Biochemist: Our target is the DUF5071 domain-containing protein, a bacterial protein whose family name marks a domain of unknown function. The binder is a three-helix minibinder.
Target sequence: MTDIHDLVPKNKFDSSNIERLKHLTDNEIEPILPSLLEWIQDCNWPVAGDILPVLALHQSALVPLIHRVLSPHEKEDIWKYWIITCLAPLFSDESINCILSDIQRIAKSPTQGELREEVHEAAVTFLQNRLSKTSR
Starting binder sequence: SEKEIIKKQIKELKHYAQDVYGELTKKEVFEAFRKKDPNFVEDLEEISKLKKEVRKLMEIEDLEKAKEKYKEIIKLLQKVIEEALKN

This is the structural model for those sequences.
């Protein structure tokens, strides 16, 4: 059996293993989910567009990792931006409810880095769009 | 204020650069330009490096240098497009 870590993209342009990644179960992919999530630190990277659907298939397993990234202690604020704008829109309502308090914190009490990287704006927009869909 | 004006200018440059970079990294465009220009991938990696430098400059609020760095990014993006179109 190929080492599961060999399936992680090797650079911004490596989509060679995407088909294999799409067929993994939650248990099989779990050890590399943190590494895969790192590839959406800029969704303009060519590999990110291919990784996003893989991550969405395993959204329940991702929730704890996303909670950690969206915390005020995460230094890579641009990563938070792409999670809110590109990944979260692919999630079910159940998964969003699990991270909603993180998004609300960014909207209400952003760090300076979250302001600089437009994460606060992204969080506010996300919440506004969600309210519009529920108000009819 | 002068500081808020510069921050707004940087934000506009950032959004423009992100849009252009995103177009160049779409799969079909990326593969076509990679074949036409041997420096294409290296230049995109340099742009990514410059973006990291801008984030550090913004963190320490050296806004004039951050603005100049984004102009450098845009010039490199323009060079990349011009080189690909020559071939």
């Amino acid at each position: 059996m190929t080492d599961i870590h060999d399936l992680v993209p090797k650079n911004k342009f490596d989509s060679s293993n995407i088909e294999r990644l799409k067929h993994l179960t939650d248990n099989e992919i779990e050890p590399i989910l943190p590494s895969l999530l790192e590839w959406i630190q800029d969704c303009n990277w060519p590999v990110a567009g291919d990784i996003l659907p893989v991550l969405a298939l395993h959204q329940s397993a991702l929730v704890p990792l996303i909670h950690r990234v969206l915390s005020p202690h995460e230094k890579e604020d641009i990563w938070k931006y792409w999670i809110i704008t590109c990944l979260a829109p692919l999630f079910s309502d159940e998964s969003i409810n699990c991270i909603l308090s993180d998004i609300q914190r960014i909207a209400k009490s952003p760090t300076q880095g979250e302001l600089r990287e437009e994460v606060h704006e992204a969080a506010v927009t996300f919440l506004q769009n969600r309210l519009s869909k529920t108000s009819r | 204020s002068e500081k808020e004006i510069i921050k707004k200018q940087i934000k506009e440059l950032k959004h423009y650069a992100q849009d252009v970079y995103g177009e160049l990294t779409k799969k079909e465009v990326f593969e076509a330009f990679r074949k036409k220009d041997p420096n294409f991938v290296e230049d995109l990696e340099e742009i990514s490096k410059l973006k990291k430098e801008v984030r550090k400059l913004m963190e320490i609020e050296d806004l004039e240098k951050a603005k100049e760095k984004y102009k450098e990014i845009i010039k490199l993006l323009q060079k990349v497009i011009e080189e690909a179109l020559k071939n």
How does the starting design sit on the target?

Structural biologist: Everything here is computed, poses and outcomes alike: we are discussing modelled changes in binding, and nobody has measured them. In the model, the binder lays helices 1 and 3 across the target, with helix 2 contributing at one edge. On helix 1, the binder's K11, K14 and H15 face an acidic patch on the target, E117, E118 and E121. Further along, Y21 and T25 meet the target loop around N44. Binder residues F30 and V41 press against the target's F13, a greasy spot. Helix 3 adds charge pairs, E45 with the target's K12 and K51 with its D42, while E59 lies against R116. This design is our first reference.

Biochemist: Start with S48W, on helix 3. How does that variant stack up against the reference on binding?

Structural biologist: Roughly level, by prediction, so the reference stays. S48 only grazes the target's K12 and W45. W48 lies firmly against both, and the binder's T25 also touches N44. The larger surface would be expected to help, so the contacts don't explain why the gain fails to appear.

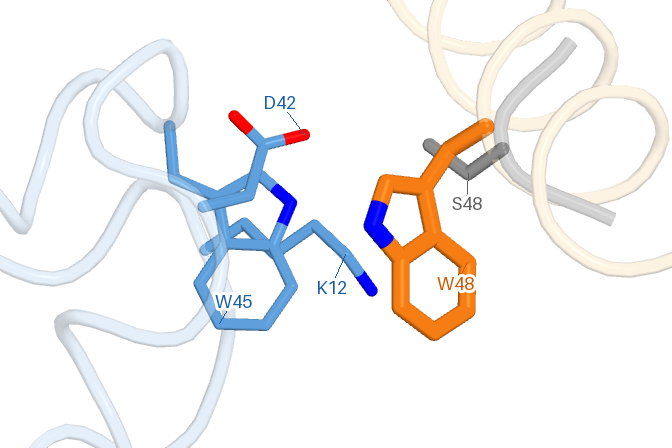
Close-up of S48W, with the old side chain in gray, the new one in orange and target residues K12, D42 and W45 in blue. The close-ups each come from a single predicted structure, whose polar contacts are dashed; only those that persist from model to model count as bonds in the text.

Biochemist: Next is H15N, on helix 1. What is its effect on binding to the target?

Structural biologist: Strongly unfavourable: predicted binding suffers badly, and the reference stays. H15 hydrogen-bonds to the target's E118 and rests against it. For N15 the model gives no placement we can trust, so its contacts can't be read. A likely reason is that asparagine is smaller and lacks the ring that covers E118.

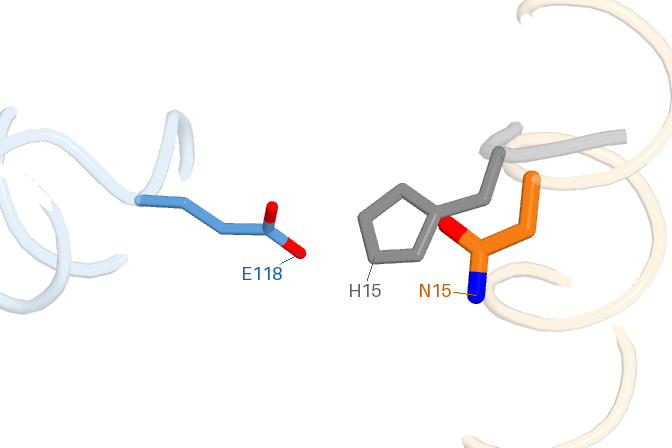
Close-up of H15N beside target residue E118.

Biochemist: Does V41Y, on helix 3, give the target a stronger partner than the reference?

Structural biologist: No, a weaker one is predicted, and the reference is unchanged. V41 sits against the target's F13, and so does Y41, with the binder's L44 now joining in. On contacts alone this looks like no loss. Perhaps the bulkier, more polar tyrosine suits this spot less well than compact valine, but that is only an inference.

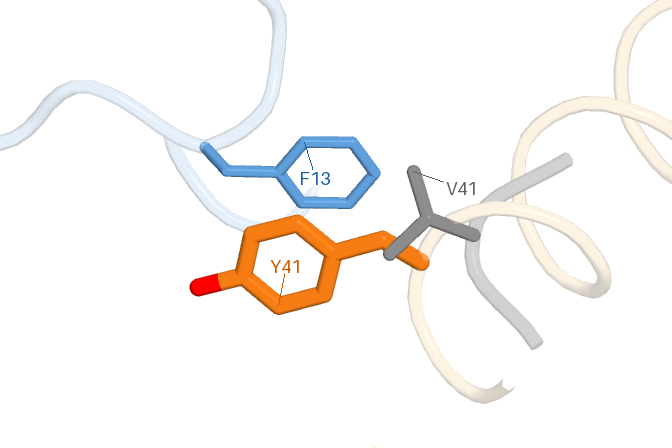
Close-up of V41Y beside target residue F13.

Biochemist: Then K11M, on helix 1. How does it compare with the reference on binding?

Structural biologist: Far behind it in the predictions, so K11 stays. K11 forms a salt bridge with the target's E121 and lies along E118. The model can't place M11 reliably. Methionine has similar length but no charge, so the probable cost is the lost attraction to those two acids.

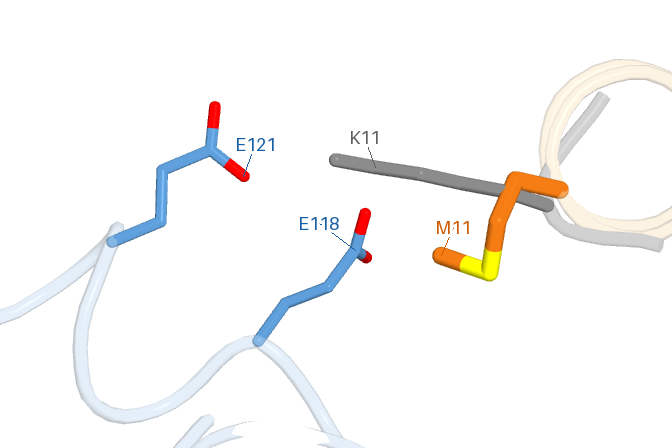
Close-up of K11M beside target residues E118 and E121.

Biochemist: Characterise the effect of F30Y, on helix 2.

Structural biologist: Unfavourable: binding is predicted to weaken, and F30 is kept. Both F30 and Y30 rest on the target's F13 and P46, and with Y30 the binder's T25 also touches N44. The swap amounts to one added hydroxyl, so the likely problem is a polar group introduced into a greasy contact.

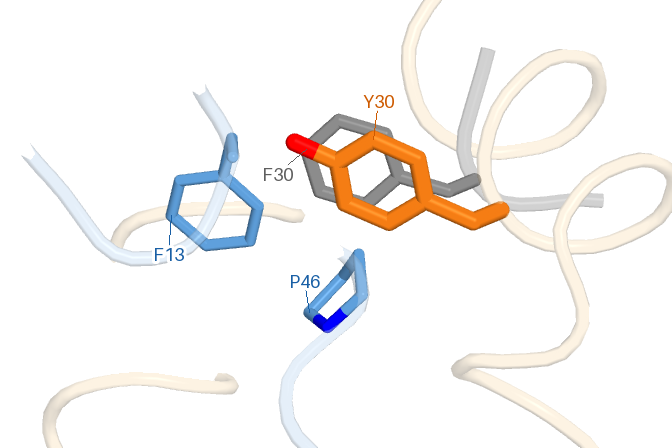
Close-up of F30Y beside target residues F13 and P46.

Biochemist: Would Q18R, on helix 1, make a stronger partner for the target than the reference?

Structural biologist: Yes, a stronger one, according to the model, and this variant becomes the reference. Q18 has only a passing contact with the target's N44. R18 hydrogen-bonds to Y81 and lies against W82, while its backbone hydrogen-bonds to N44. The probable benefit comes from a long side chain that can reach both aromatic residues.

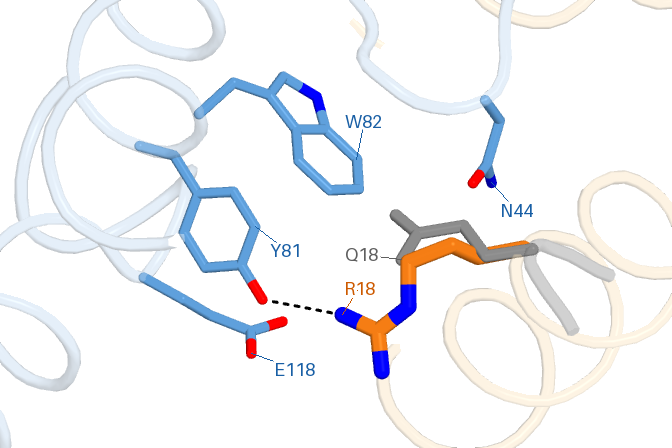
Close-up of Q18R beside target residues N44, Y81, W82 and E118.

Biochemist: With R18 in place, how does E59D, on helix 3, stack up against the reference?

Structural biologist: Far behind it, as predicted, so E59 remains. E59 lies against the target's R116. D59 forms a salt bridge with R116, which sounds like an improvement, but it also sits close to the target's E117, another negative charge. That repulsion may outweigh the new pairing.

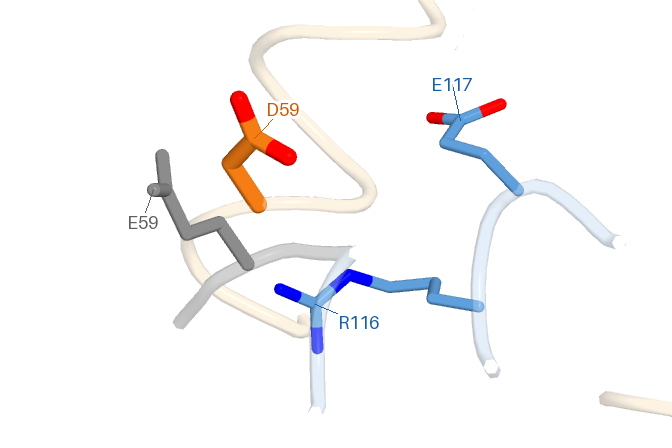
Close-up of E59D beside target residues R116 and E117.

Biochemist: What does K14Y, on helix 1, do to binding?

Structural biologist: It is highly unfavourable in the predictions, and K14 stays. K14 makes a salt bridge with the target's E118. Y14 has no dependable modelled position, so we can't say what it touches. Tyrosine is normally uncharged, and losing the positive charge beside an acidic patch is the simplest explanation.

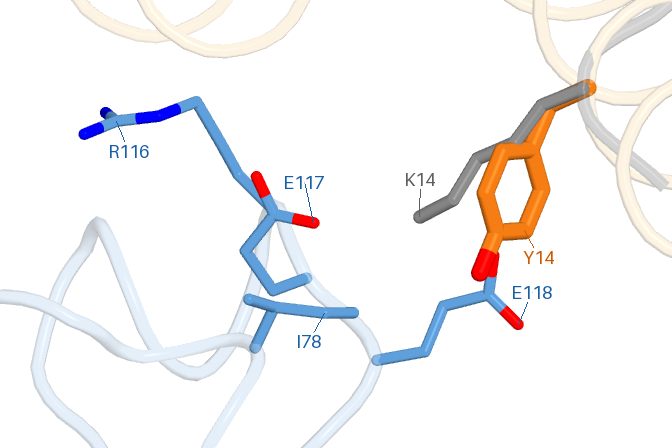
Close-up of K14Y, laid onto the earlier design's pose, with target residues I78, R116, E117 and E118.

Biochemist: Does R18H, on helix 1, give the target a stronger partner than the reference?

Structural biologist: No, a much weaker one is expected, and R18 is retained. H18 keeps the backbone hydrogen bond to the target's N44 but loses the side-chain contacts with Y81 and W82. Histidine is shorter than arginine, which probably leaves it unable to replace them.

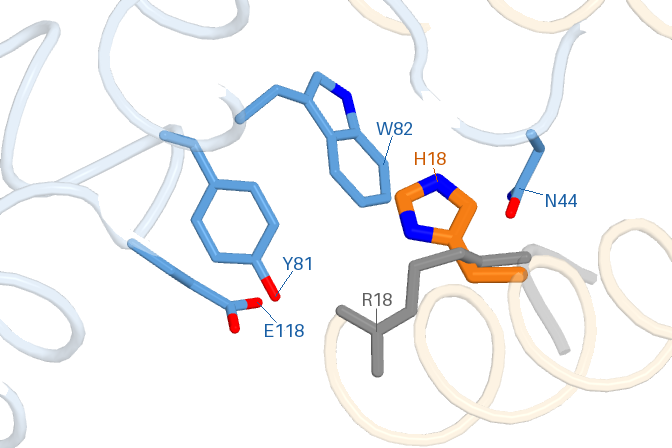
Close-up of R18H beside target residues N44, Y81, W82 and E118.

Biochemist: How does Y21L, also on helix 1, compare with the reference on binding?

Structural biologist: Ahead of it, by prediction, so L21 is carried forward. Y21 and L21 both sit against the target's N44. The visible change is a loss: the binder's T25 no longer hydrogen-bonds to the backbone of N44. The contacts therefore don't account for the gain.

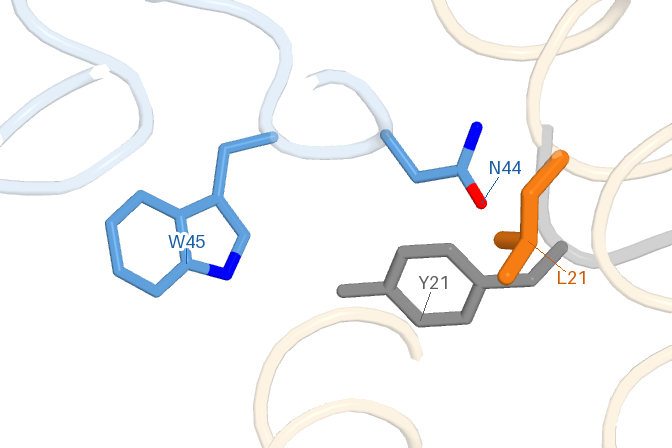
Close-up of Y21L beside target residues N44 and W45.

Biochemist: Characterise the effect of L21M at that same position.

Structural biologist: Unfavourable: predicted binding drops, and L21 stays. M21 still touches the target's N44, and T25 regains its hydrogen bond to the N44 backbone. So that bond's return doesn't bring better predicted binding. Methionine's more flexible chain may be a poorer fit than leucine, though the contacts don't show it.

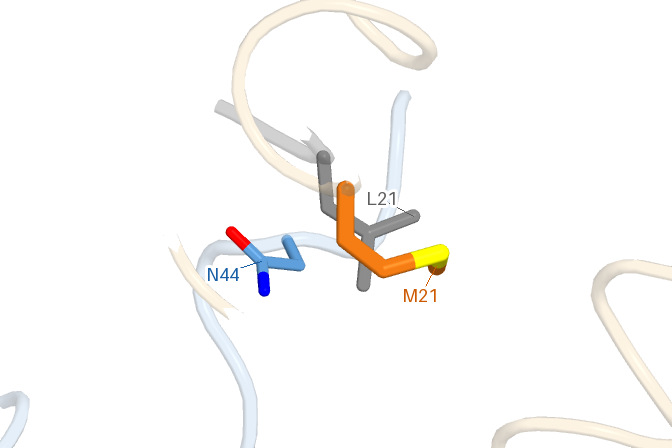
Close-up of L21M beside target residue N44.

Biochemist: Is K14H, on helix 1, predicted to be a stronger partner than the reference?

Structural biologist: No, a far weaker one, and K14 stays. Its salt bridge with the target's E118 is again what is at stake, and H14 has no trustworthy modelled position. Histidine is mostly neutral at ordinary pH, so, as with K14Y, a lost positive charge is the likely cause.

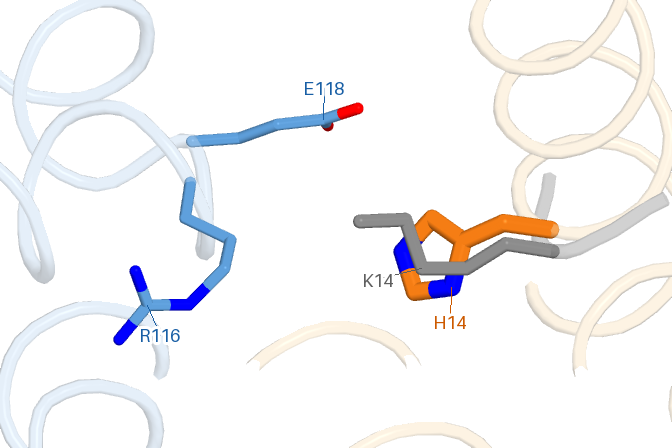
Close-up of K14H beside target residues R116 and E118.

Biochemist: How does E59K, on helix 3, stack up against the reference?

Structural biologist: Ahead of it in the predictions, so K59 joins the reference. Both E59 and K59 lie against the target's R116. Lysine beside arginine looks awkward, yet E117 is close by, and replacing a negative charge with a positive one probably suits that acidic neighbour. This also fits the poor prediction for E59D.

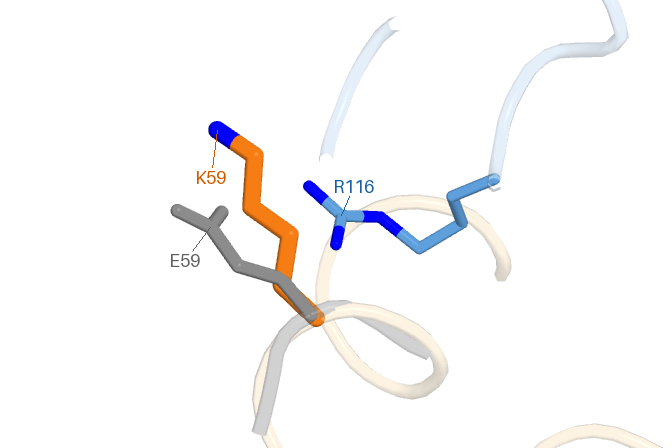
Close-up of E59K beside target residue R116.

Biochemist: What is the effect of D37N, in a binder loop?

Structural biologist: Neutral: predicted binding is essentially unaltered, and the reference keeps D37. Neither D37 nor N37 has a lasting contact with the target. The swap removes a charge, but apparently too far from the interface to matter.

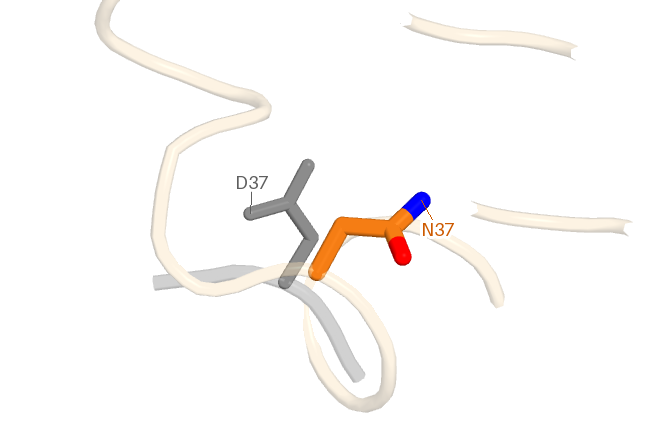
Close-up of D37N, where no target residue is close enough to be drawn.

Biochemist: Does R18S, on helix 1, give the target a stronger partner than the reference?

Structural biologist: No, the model expects a much weaker one, so R18 stays. S18 keeps the backbone hydrogen bond to the target's N44 and adds one from its side chain to the same residue. It gives up R18's contacts with Y81 and W82, which a side chain this short probably can't reach.

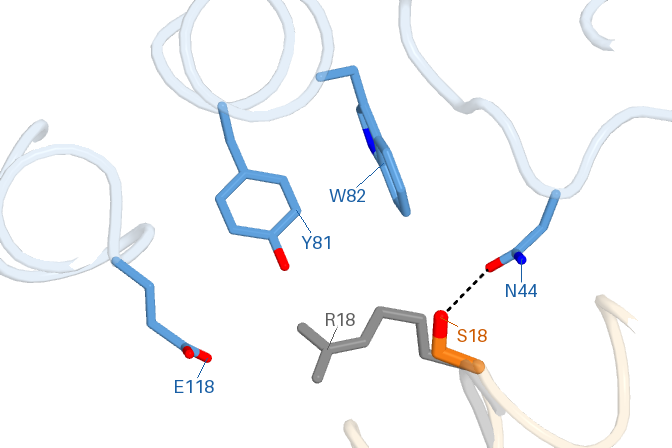
Close-up of R18S beside target residues N44, Y81, W82 and E118.

Biochemist: And R18E, how does it compare with the reference on binding?

Structural biologist: Behind it, by prediction, though less severely than R18S or R18H. R18 stays. E18 hydrogen-bonds to the target's N44 but loses Y81 and W82, and its negative charge sits near the target's D42. Repulsion there, plus the lost aromatic contacts, plausibly explains the drop. Why it fares better than serine or histidine isn't clear.

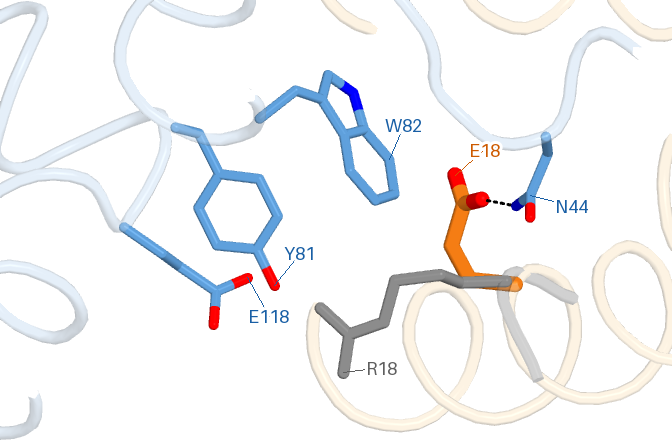
Close-up of R18E beside target residues N44, Y81, W82 and E118.

Biochemist: Characterise the effect of L21Q, on helix 1.

Structural biologist: Neutral: the model puts binding about level, and L21 stays in the reference. Q21 hydrogen-bonds to the backbone of the target's N44, and T25 gains contacts with N44 and W45. Meanwhile L44 and E45 on the binder lose touch with F13, and S48 with K12. The gains and losses may simply offset each other.

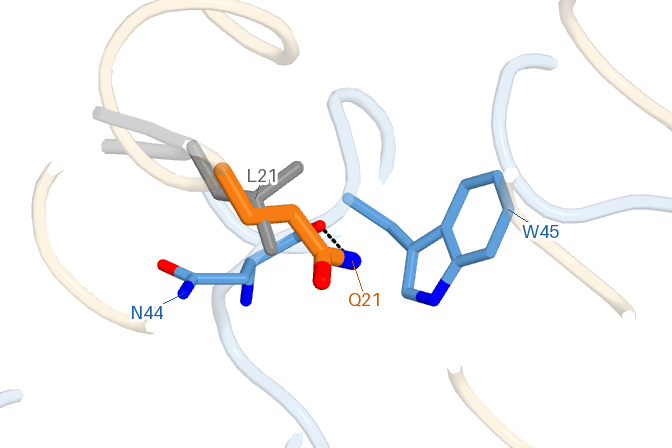
Close-up of L21Q beside target residues N44 and W45.

Biochemist: Does S48Y, on helix 3, give the target a stronger partner than the reference?

Structural biologist: Yes, a stronger one is predicted, and Y48 is carried forward. S48 touches the target's K12 and hydrogen-bonds to W45. Y48 spreads over K12, F13, N44, W45 and P46, and its side chain hydrogen-bonds to the N44 backbone. A broad ring with a polar tip probably suits this mixed surface. S48W lacked that hydrogen bond, but it was tried on an earlier reference, so the comparison isn't clean.

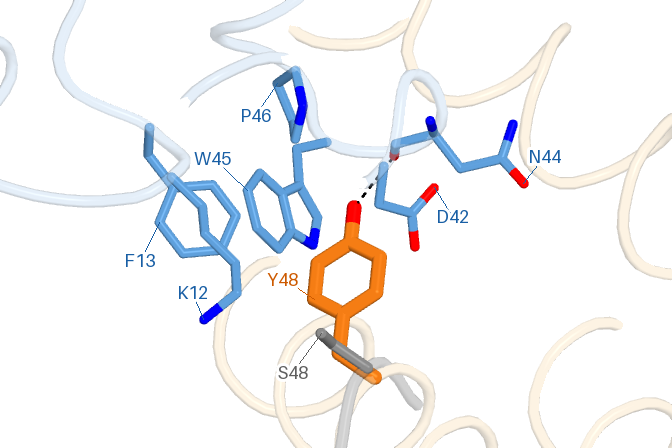
Close-up of S48Y beside target residues K12, F13, D42, N44, W45 and P46.

Biochemist: So where does that leave us?

Structural biologist: That was the last variant, and the S48Y design is the overall best. It carries Q18R/Y21L/E59K/S48Y, and its predicted binding is far better than the starting design's.
Final binder sequence: SEKEIIKKQIKELKHYARDVLGELTKKEVFEAFRKKDPNFVEDLEEIYKLKKEVRKLMKIEDLEKAKEKYKEIIKLLQKVIEEALKN

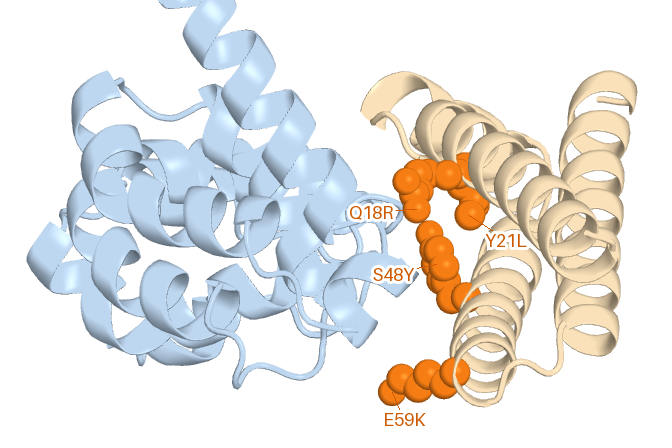
The whole final complex, with the target in pale blue, the binder in pale orange and the side chains that differ from the start as orange spheres.

Biochemist: What does this target want from a binder?

Structural biologist: The predictions favor matching each part of its surface.

Against the acidic patch of E117, E118 and E121, they favor lysine at binder positions 11 and 14 and histidine at 15. Every replacement tried there does far worse. At 59, lysine is preferred to glutamate, and aspartate is to be avoided.

Near Y81 and W82, position 18 calls for arginine. Histidine, serine and glutamate all lose those aromatic contacts, even though the backbone hydrogen bond to N44 survives.

Around F13 and P46, keep phenylalanine at 30 and valine at 41; tyrosine is disfavored at both. Position 48 favors tyrosine, while tryptophan only matched serine in the earlier background.

Position 21 is less clear. Leucine does better than tyrosine or methionine and about as well as glutamine, for reasons the contacts don't reveal. Position 37 lies off the interface and tolerates the one change tried.

The charge pairs K27 with D50, E45 with K12 and K51 with D42 persist in the final model. No swap tested them, so keeping them is sensible but unproven. The broader caution is that an extra contact or hydrogen bond doesn't guarantee better predicted binding: E59D, L21M and R18S each gain one and still fall behind.